Client: My target is a Lachnospiraceae transcriptional regulator, the AbiEi antitoxin of a type IV toxin-antitoxin system, possibly just one domain of it.

Its sequence is: MNLYYELLQYPIFSMKEVNALYSSERTARMALGKLLKENMVLKIRNGLYTCLSGENGGPVVNRFQIASVITPSSYVSHHTAFEYYGTADQVFYEVYVGSETRFHDFEFDGYTYHYVKEQMKEGIVFPEFGGGVRITDKERKFKEIFDIRYK

My starting minibinder, 90 residues long, is: MEKFYKMETSEKNVEKLKKYLFDEAMSPISDMGFVAIATGNEELLETMRQIYRIASRIRRSKDKKEIVELIKELKSKAREAEKIVEEILQ

In silico complex, binder last:
Amino acid sequence: MNLYYELLQYPIFSMKEVNALYSSERTARMALGKLLKENMVLKIRNGLYTCLSGENGGPVVNRFQIASVITPSSYVSHHTAFEYYGTADQVFYEVYVGSETRFHDFEFDGYTYHYVKEQMKEGIVFPEFGGGVRITDKERKFKEIFDIRYK
Amino acid sequence: MEKFYKMETSEKNVEKLKKYLFDEAMSPISDMGFVAIATGNEELLETMRQIYRIASRIRRSKDKKEIVELIKELKSKAREAEKIVEEILQ
């Protein structure tokens, strides 16, 4: 079994996925440790990992995919959602992440992930071809804004 | 947004302004961004691009004088965005 190729099936993974491939957690940790040492896998933050692409040398996941898995409820929000929907005219290196539970801001691959306390839990969608991206539904959000302000 | 507009924009108050901006005011600002996304209104889209650019500079700046000027610009652009949103939602 080639661990790296197994892990490429998961854009982002935790120790849980690695443990499922081995009979012991110690063996799983050593196998992952080797990939980390060889720069075939990167640690995003405690408990989250991604593979490096052999083709371009960068992570196999983008910042929007990362934002969607920081916590069980996290999603792309604020100006990062504006960017995802293709309306921004520049790339921002601050990634805004809405979440019900707080996480500490962290850096990964040149981006800083900022916690934003979110008050709206409904209207979160998984875009087709987003690769696990979770984001505010622009149409539902607009309707809620209209209903609150203008009924 | 009304509390944000009423907070004194001065070097003395900069840290409270920054904290309030990113903890509280960015939510109603983001709402206007979603109006822009959903409607495709070009005037609002451009105003929101400027707002987000200014907010990014505020977050990164270490210069209190620069932050004061950027917050003044942000308040002005947010007022512009609000006017456009009222026209759209009318």

Where does it sit?

Consultant: Mainly through helices 2 and 3, it covers a surface where target F82, F92, F142 and I145 lie among charged residues such as D89, E94 and K141. All structures and outcomes here are computed predictions, not laboratory measurements.

Client: The changes are always in the binder, and the residues they touch are the target's. Are I to T at position 37 and Y to K at position 52 likely to harm binding? I37 rests against F82, Y85 and K138, and Y52 against H79, F82 and F92.

Consultant: Yes, likely very harmful, and no reliable pose emerges. Both changes probably strip hydrophobic cover from target F82, though their effects can't be separated.

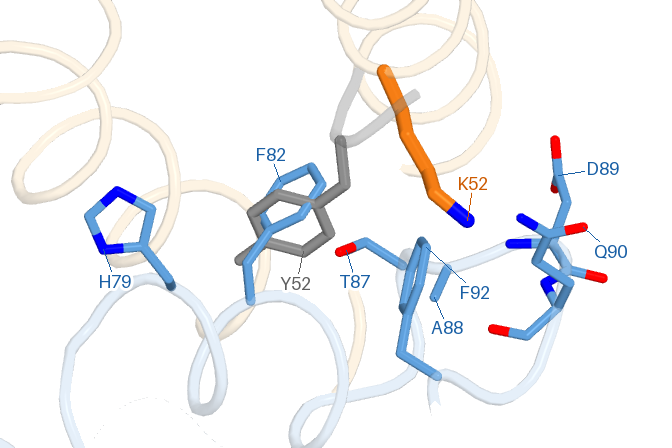
Y to K at position 52 near target H79, F82 and F92, with the old side chain gray, the new one orange and target residues blue. Each close-up shows one of several predicted models, with close polar atoms joined by dashes; the description keeps to bonds found in a majority of the models.

Client: Predict how F to Y at position 34 and L to I at position 45 affect complex formation. F34, on helix 2, touches A81, T136, K138 and K141; L45, on helix 3, touches F82 and T87.

Consultant: Complex formation is predicted to be favoured, so both enter the parent sequence, the best design so far. Y34 hydrogen-bonds to target T136 and the H78 backbone, while I45 keeps only T87. The added hydroxyl may anchor the ring, but neither change is tested alone.

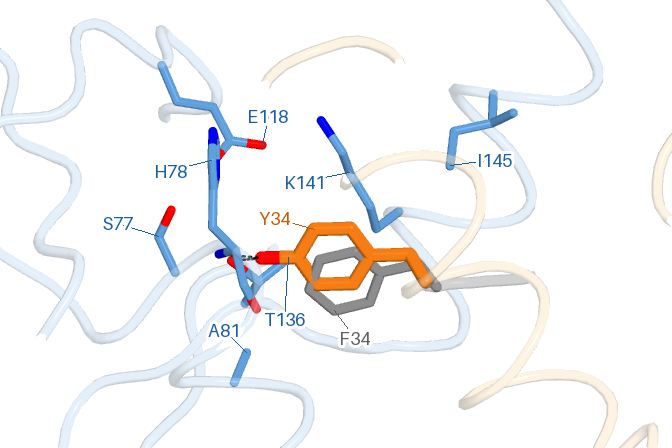
F to Y at position 34, among target H78, A81, T136 and K141.

Client: How does A to M at position 36 stack up against the parent sequence? This helix 2 alanine only grazes F82.

Consultant: Far behind it in predicted binding, with no dependable placement on the target. There may be no room for a long side chain.

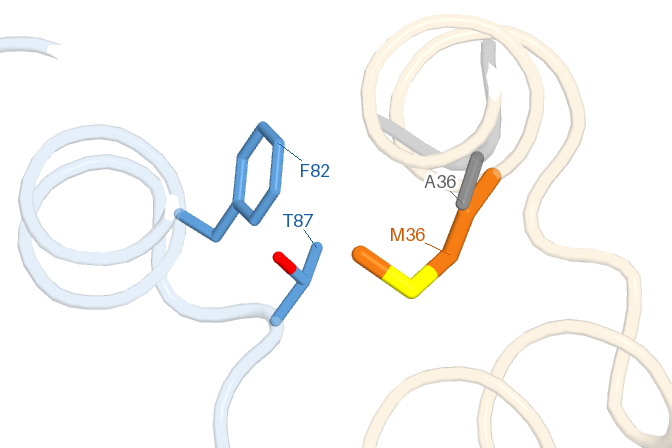
A to M at position 36, near target F82 and T87.

Client: I'm worried that A to V at position 36 and Q to F at position 90 might wreck binding. Should I be? A36 brushes F82, and the binder's terminal Q90 hardly reaches Y150.

Consultant: Yes, binding is predicted to worsen greatly, and the pose is uncertain. This again suggests position 36 needs to stay small, although the phenylalanine could contribute.

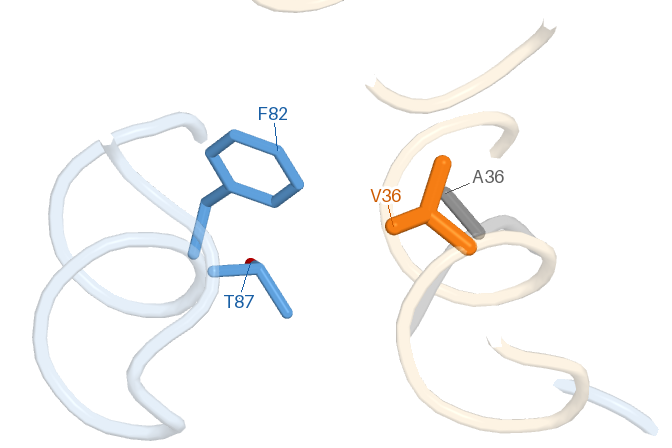
A to V at position 36, near target F82 and T87.

Client: I'm curious whether S to Y at position 27 and R to K at position 53 leave the target bound more firmly. S27, on helix 2, skims H78; R53, on helix 3, salt-bridges to D89 and touches target Q90.

Consultant: Yes, more firmly in the prediction, and both join the parent sequence. Y27 reaches target H78, V116, K117 and Q119 and hydrogen-bonds to the K117 backbone. K53 keeps arginine's contacts and adds F92. The tyrosine's wider reach seems the likelier cause, though it isn't isolated.

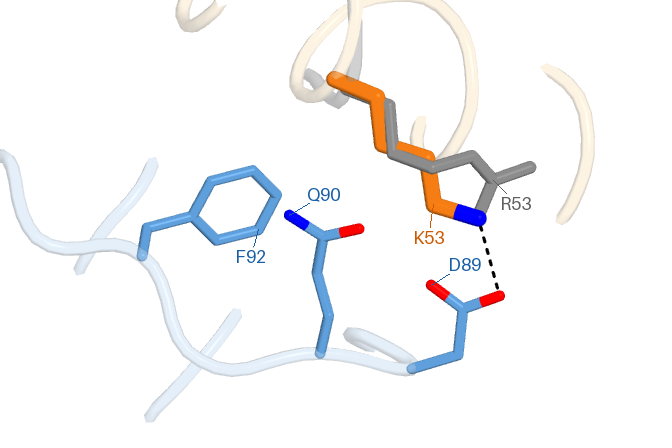
R to K at position 53, beside target D89, Q90 and F92.

Client: Could you help me understand how M to H at position 48 affects recognition? M48 lies on helix 3, against F82.

Consultant: Predicted recognition suffers badly. H48 still meets target F82, but nearby packing shifts: binder I45 loses T87 and binder R49 loses F82. A rigid, polar ring probably fits here less well than flexible, nonpolar methionine.

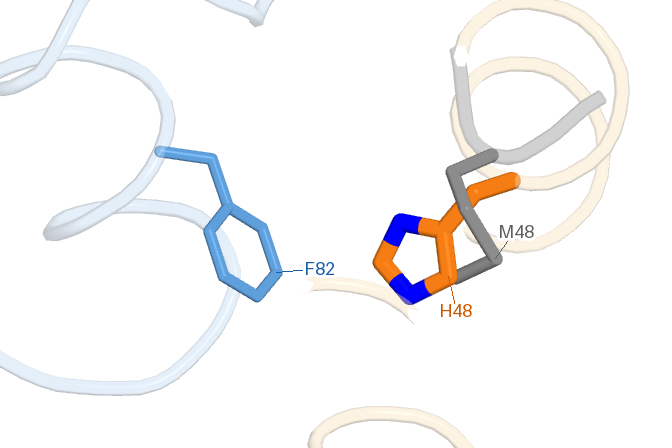
M to H at position 48, beside target F82.

Client: Are Y to F at position 52 and E to K at position 86 likely to be harmful? Y52 contacts H79, F82 and F92; E86, on helix 4, lightly touches R149.

Consultant: Yes, likely harmful. F52 keeps the same partners, while K86 makes no stable contact. The cost could come from the missing hydroxyl or from placing a positive charge near target R149.

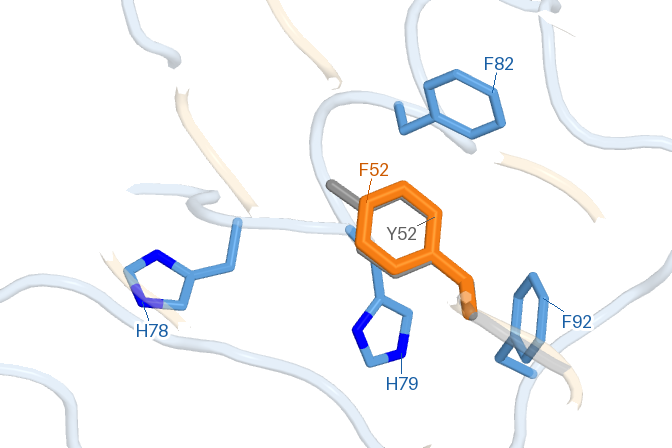
Y to F at position 52, among target H79, F82 and F92.

Client: What do you predict for D to I at position 31? D31, on helix 2, forms a salt bridge with K141 and leans on I145.

Consultant: Complex formation is predicted to be strongly disfavoured. I31 retains I145 but loses the salt bridge, and binder Y27 loses its H78 contact and its bond to the K117 backbone. Hydrophobic contact apparently can't replace the charge pair.

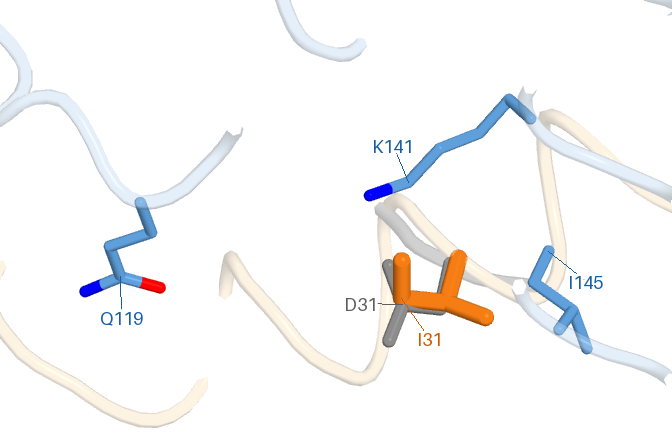
D to I at position 31, near target Q119, K141 and I145.

Client: How does Y to K at position 34 compare with the parent sequence? Y34 nestles against A81, T136 and K141, hydrogen-bonding to T136 and the H78 backbone.

Consultant: Its predicted binding is far behind. K34 touches only T136, while binder D31 loses I145 and binder L89 loses F142. A thin, charged chain probably can't fill the ring's space.

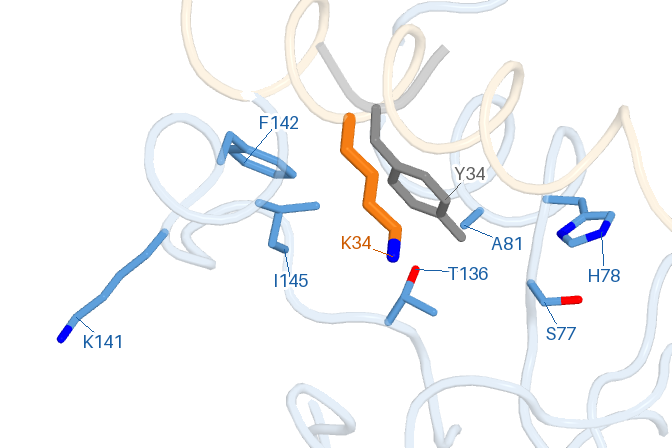
Y to K at position 34, among target H78, A81, T136 and K141.

Client: Should I worry about Y to I at position 52 with S to G at position 56? Y52 sits against H79, F82 and F92; S56, a turn along helix 3, touches F92 and hydrogen-bonds to E94.

Consultant: Yes, binding is predicted to worsen sharply, with no trustworthy pose to inspect. Isoleucine lacks the flat aromatic face and glycine can loosen a helix, so either could be responsible.

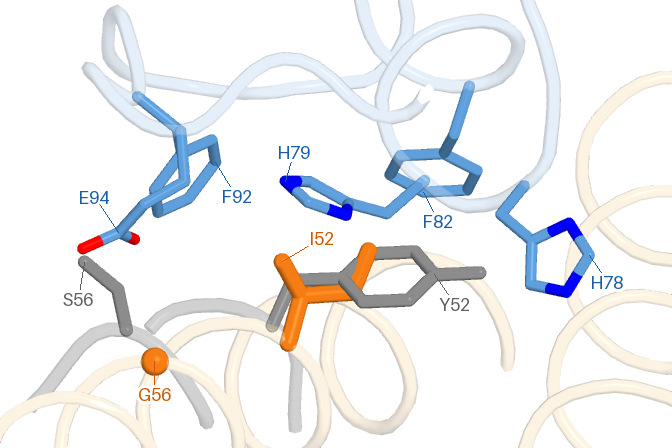
Y to I at position 52 and S to G at position 56, near target H79, F82, F92 and E94.

Client: Would Y to H at position 34 with S to I at position 56 hold the target more firmly? Y34 bonds to T136 and the H78 backbone, and S56 to E94.

Consultant: No, much less firmly, as modelled. H34 keeps the T136 bond and gains I145 but loses H78 and A81. I56 touches F92 and E94 without a hydrogen bond, and binder Y52 loses F92. A poorer fit at either site could explain it.

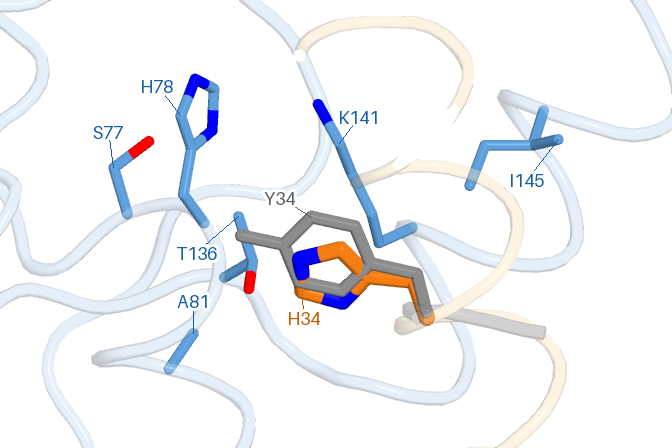
Y to H at position 34, among target H78, T136, K141 and I145.

Client: I wonder what V to Y at position 35 and S to R at position 56 do to recognition. V35, on helix 2, meets F142 and I145, while S56 meets F92 and E94.

Consultant: Recognition is expected to suffer severely, and the binder finds no convincing position. Both replacements are much larger, so crowding is plausible.

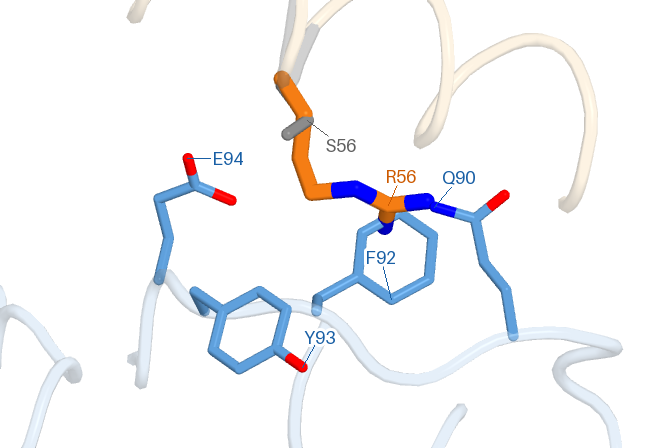
S to R at position 56, overlaid on the parent sequence's pose, near target F92 and E94.

Client: Is harm likely from D to Q at position 31 and Q to M at position 90? D31 pairs with K141, and binder Q90 now has a backbone hydrogen bond to Y150.

Consultant: Yes, they are likely harmful. Q31 keeps I145 without the salt bridge, and M90 scarcely reaches Y150. Binder Y27 loses the same contacts as with I31, which suggests the negative charge matters, though position 90 may share the blame.

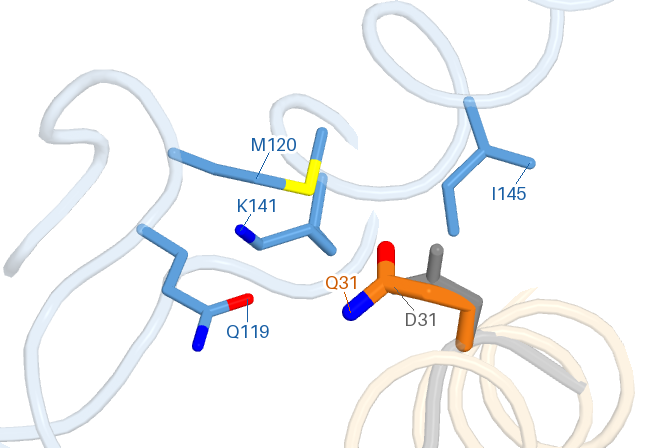
D to Q at position 31, near target Q119, K141 and I145.

Client: Predict the outcome of Y to R at position 34, replacing the ring that lies against A81, T136 and K141.

Consultant: Complex formation is predicted to be heavily disfavoured. R34 keeps only T136. Binder V85 picks up F146, but the losses include binder D31's salt bridge to K141. As with lysine, positive charge beside target K141 may compound the loss of the ring.

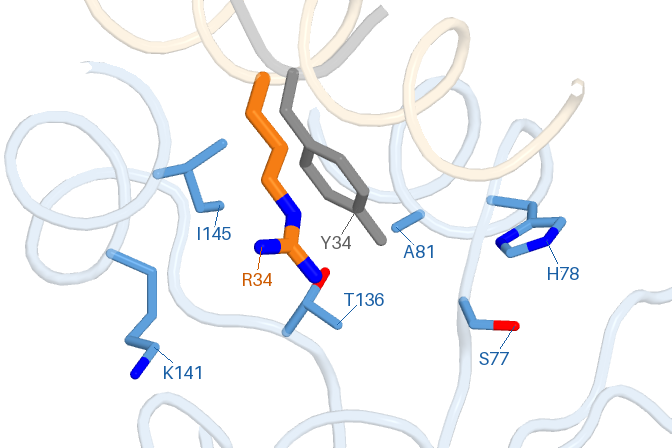
Y to R at position 34, among target A81, T136 and K141.

Client: How do R to Y at position 49 and Y to M at position 52 stack up? R49, on helix 3, touches F82 and D89 and hydrogen-bonds to the T87 backbone; Y52 covers H79, F82 and F92.

Consultant: Far behind the parent sequence in predicted binding. With no credible pose, contacts can't explain it, but both changes remove partners of target F82.

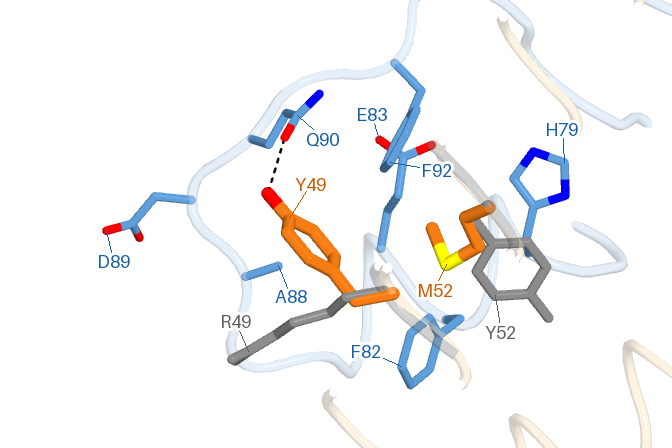
R to Y at position 49 and Y to M at position 52, near target F82, D89 and F92.

Client: I'm worried M to Y at position 26 might wreck binding. Should I be? M26, on helix 2, makes only glancing contact with H78.

Consultant: No, it is predicted to enhance binding, and it joins the parent sequence. Y26 lies against target H78 and Y96 and hydrogen-bonds to H79. Binder R59 gains a salt bridge to E94, although S56's bond to E94 and some nearby packing disappear. A ring with a polar tip probably suits this aromatic, polar patch.

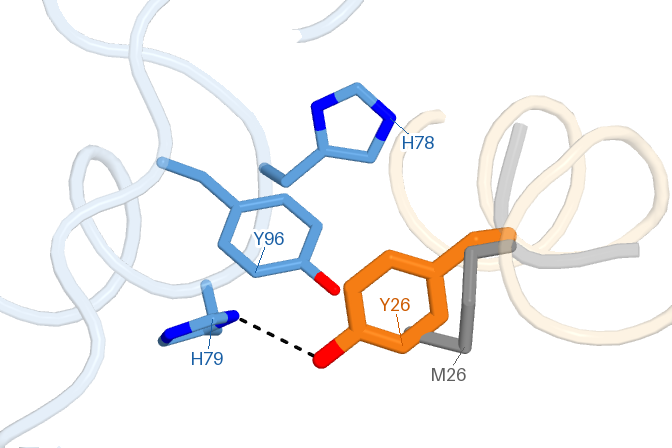
M to Y at position 26, beside target H78, H79 and Y96.

Client: I'm curious whether A to R at position 38 and R to Y at position 59 give a firmer hold. A38, on helix 2, touches F142; R59, on helix 3, salt-bridges to E94 and hydrogen-bonds to Y96.

Consultant: No, the predicted hold is much weaker. R38 adds a salt bridge to target E139, but Y59 merely touches E94, and binder S56 loses F92. Losing R59's polar links may outweigh the gain, or arginine may fit poorly at 38.

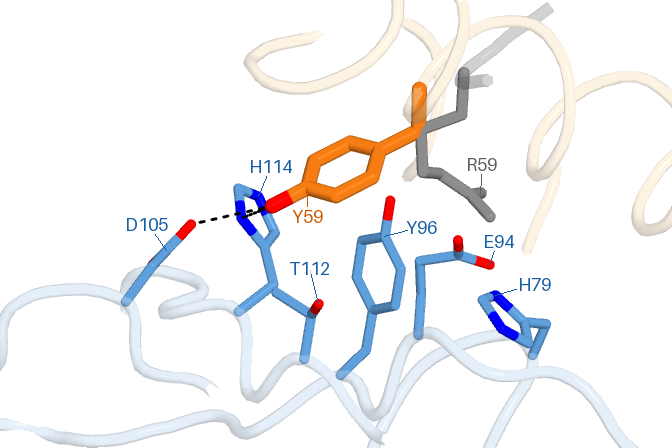
R to Y at position 59, near target E94, Y96 and H114.

Client: Which design comes out best overall?

Consultant: The one carrying Y26, Y27, Y34, I45 and K53. It is predicted to bind far better than the start, with a confidently modelled interface.

Its sequence is: MEKFYKMETSEKNVEKLKKYLFDEAYYPISDMGYVAIATGNEELIETMRQIYKIASRIRRSKDKKEIVELIKELKSKAREAEKIVEEILQ

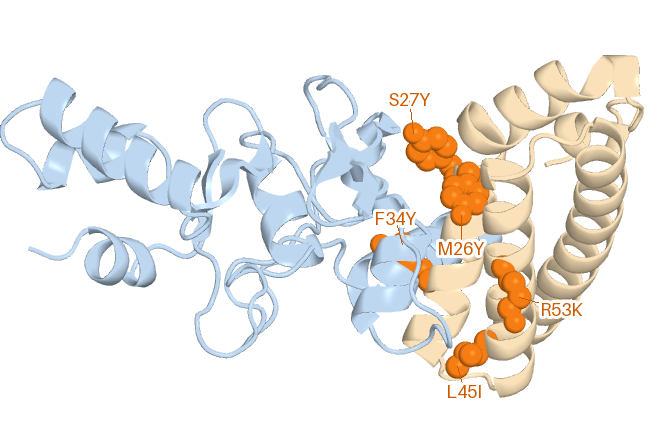
The final complex, with the target pale blue, the binder pale orange and side chains that differ from the start as orange spheres.

Client: So what does this target want from a binder?

Consultant: On helix 2, the predictions favour tyrosines at 26 and 27 around target H78, and another at 34 against A81, T136 and K141. Only Y26's gain is isolated, and Y34's hydrogen bonds are absent from the final model, so its packing may matter more. They also favour aspartate at 31 opposite target K141, and retain nonpolar binder V35, A38 and L89 around target F142.

Around target F82, they favour hydrophobic I37 and M48, the long R49 and aromatic Y52, with small S56 beside target F92 and positive R59 paired with target E94. Apart from M48, that evidence comes from paired changes.

They argue against positive charge at 34, losing the acid at 31, histidine at 48 and extra bulk at 36, and more tentatively against a nonaromatic residue at 52 or large side chains at 35 and 56.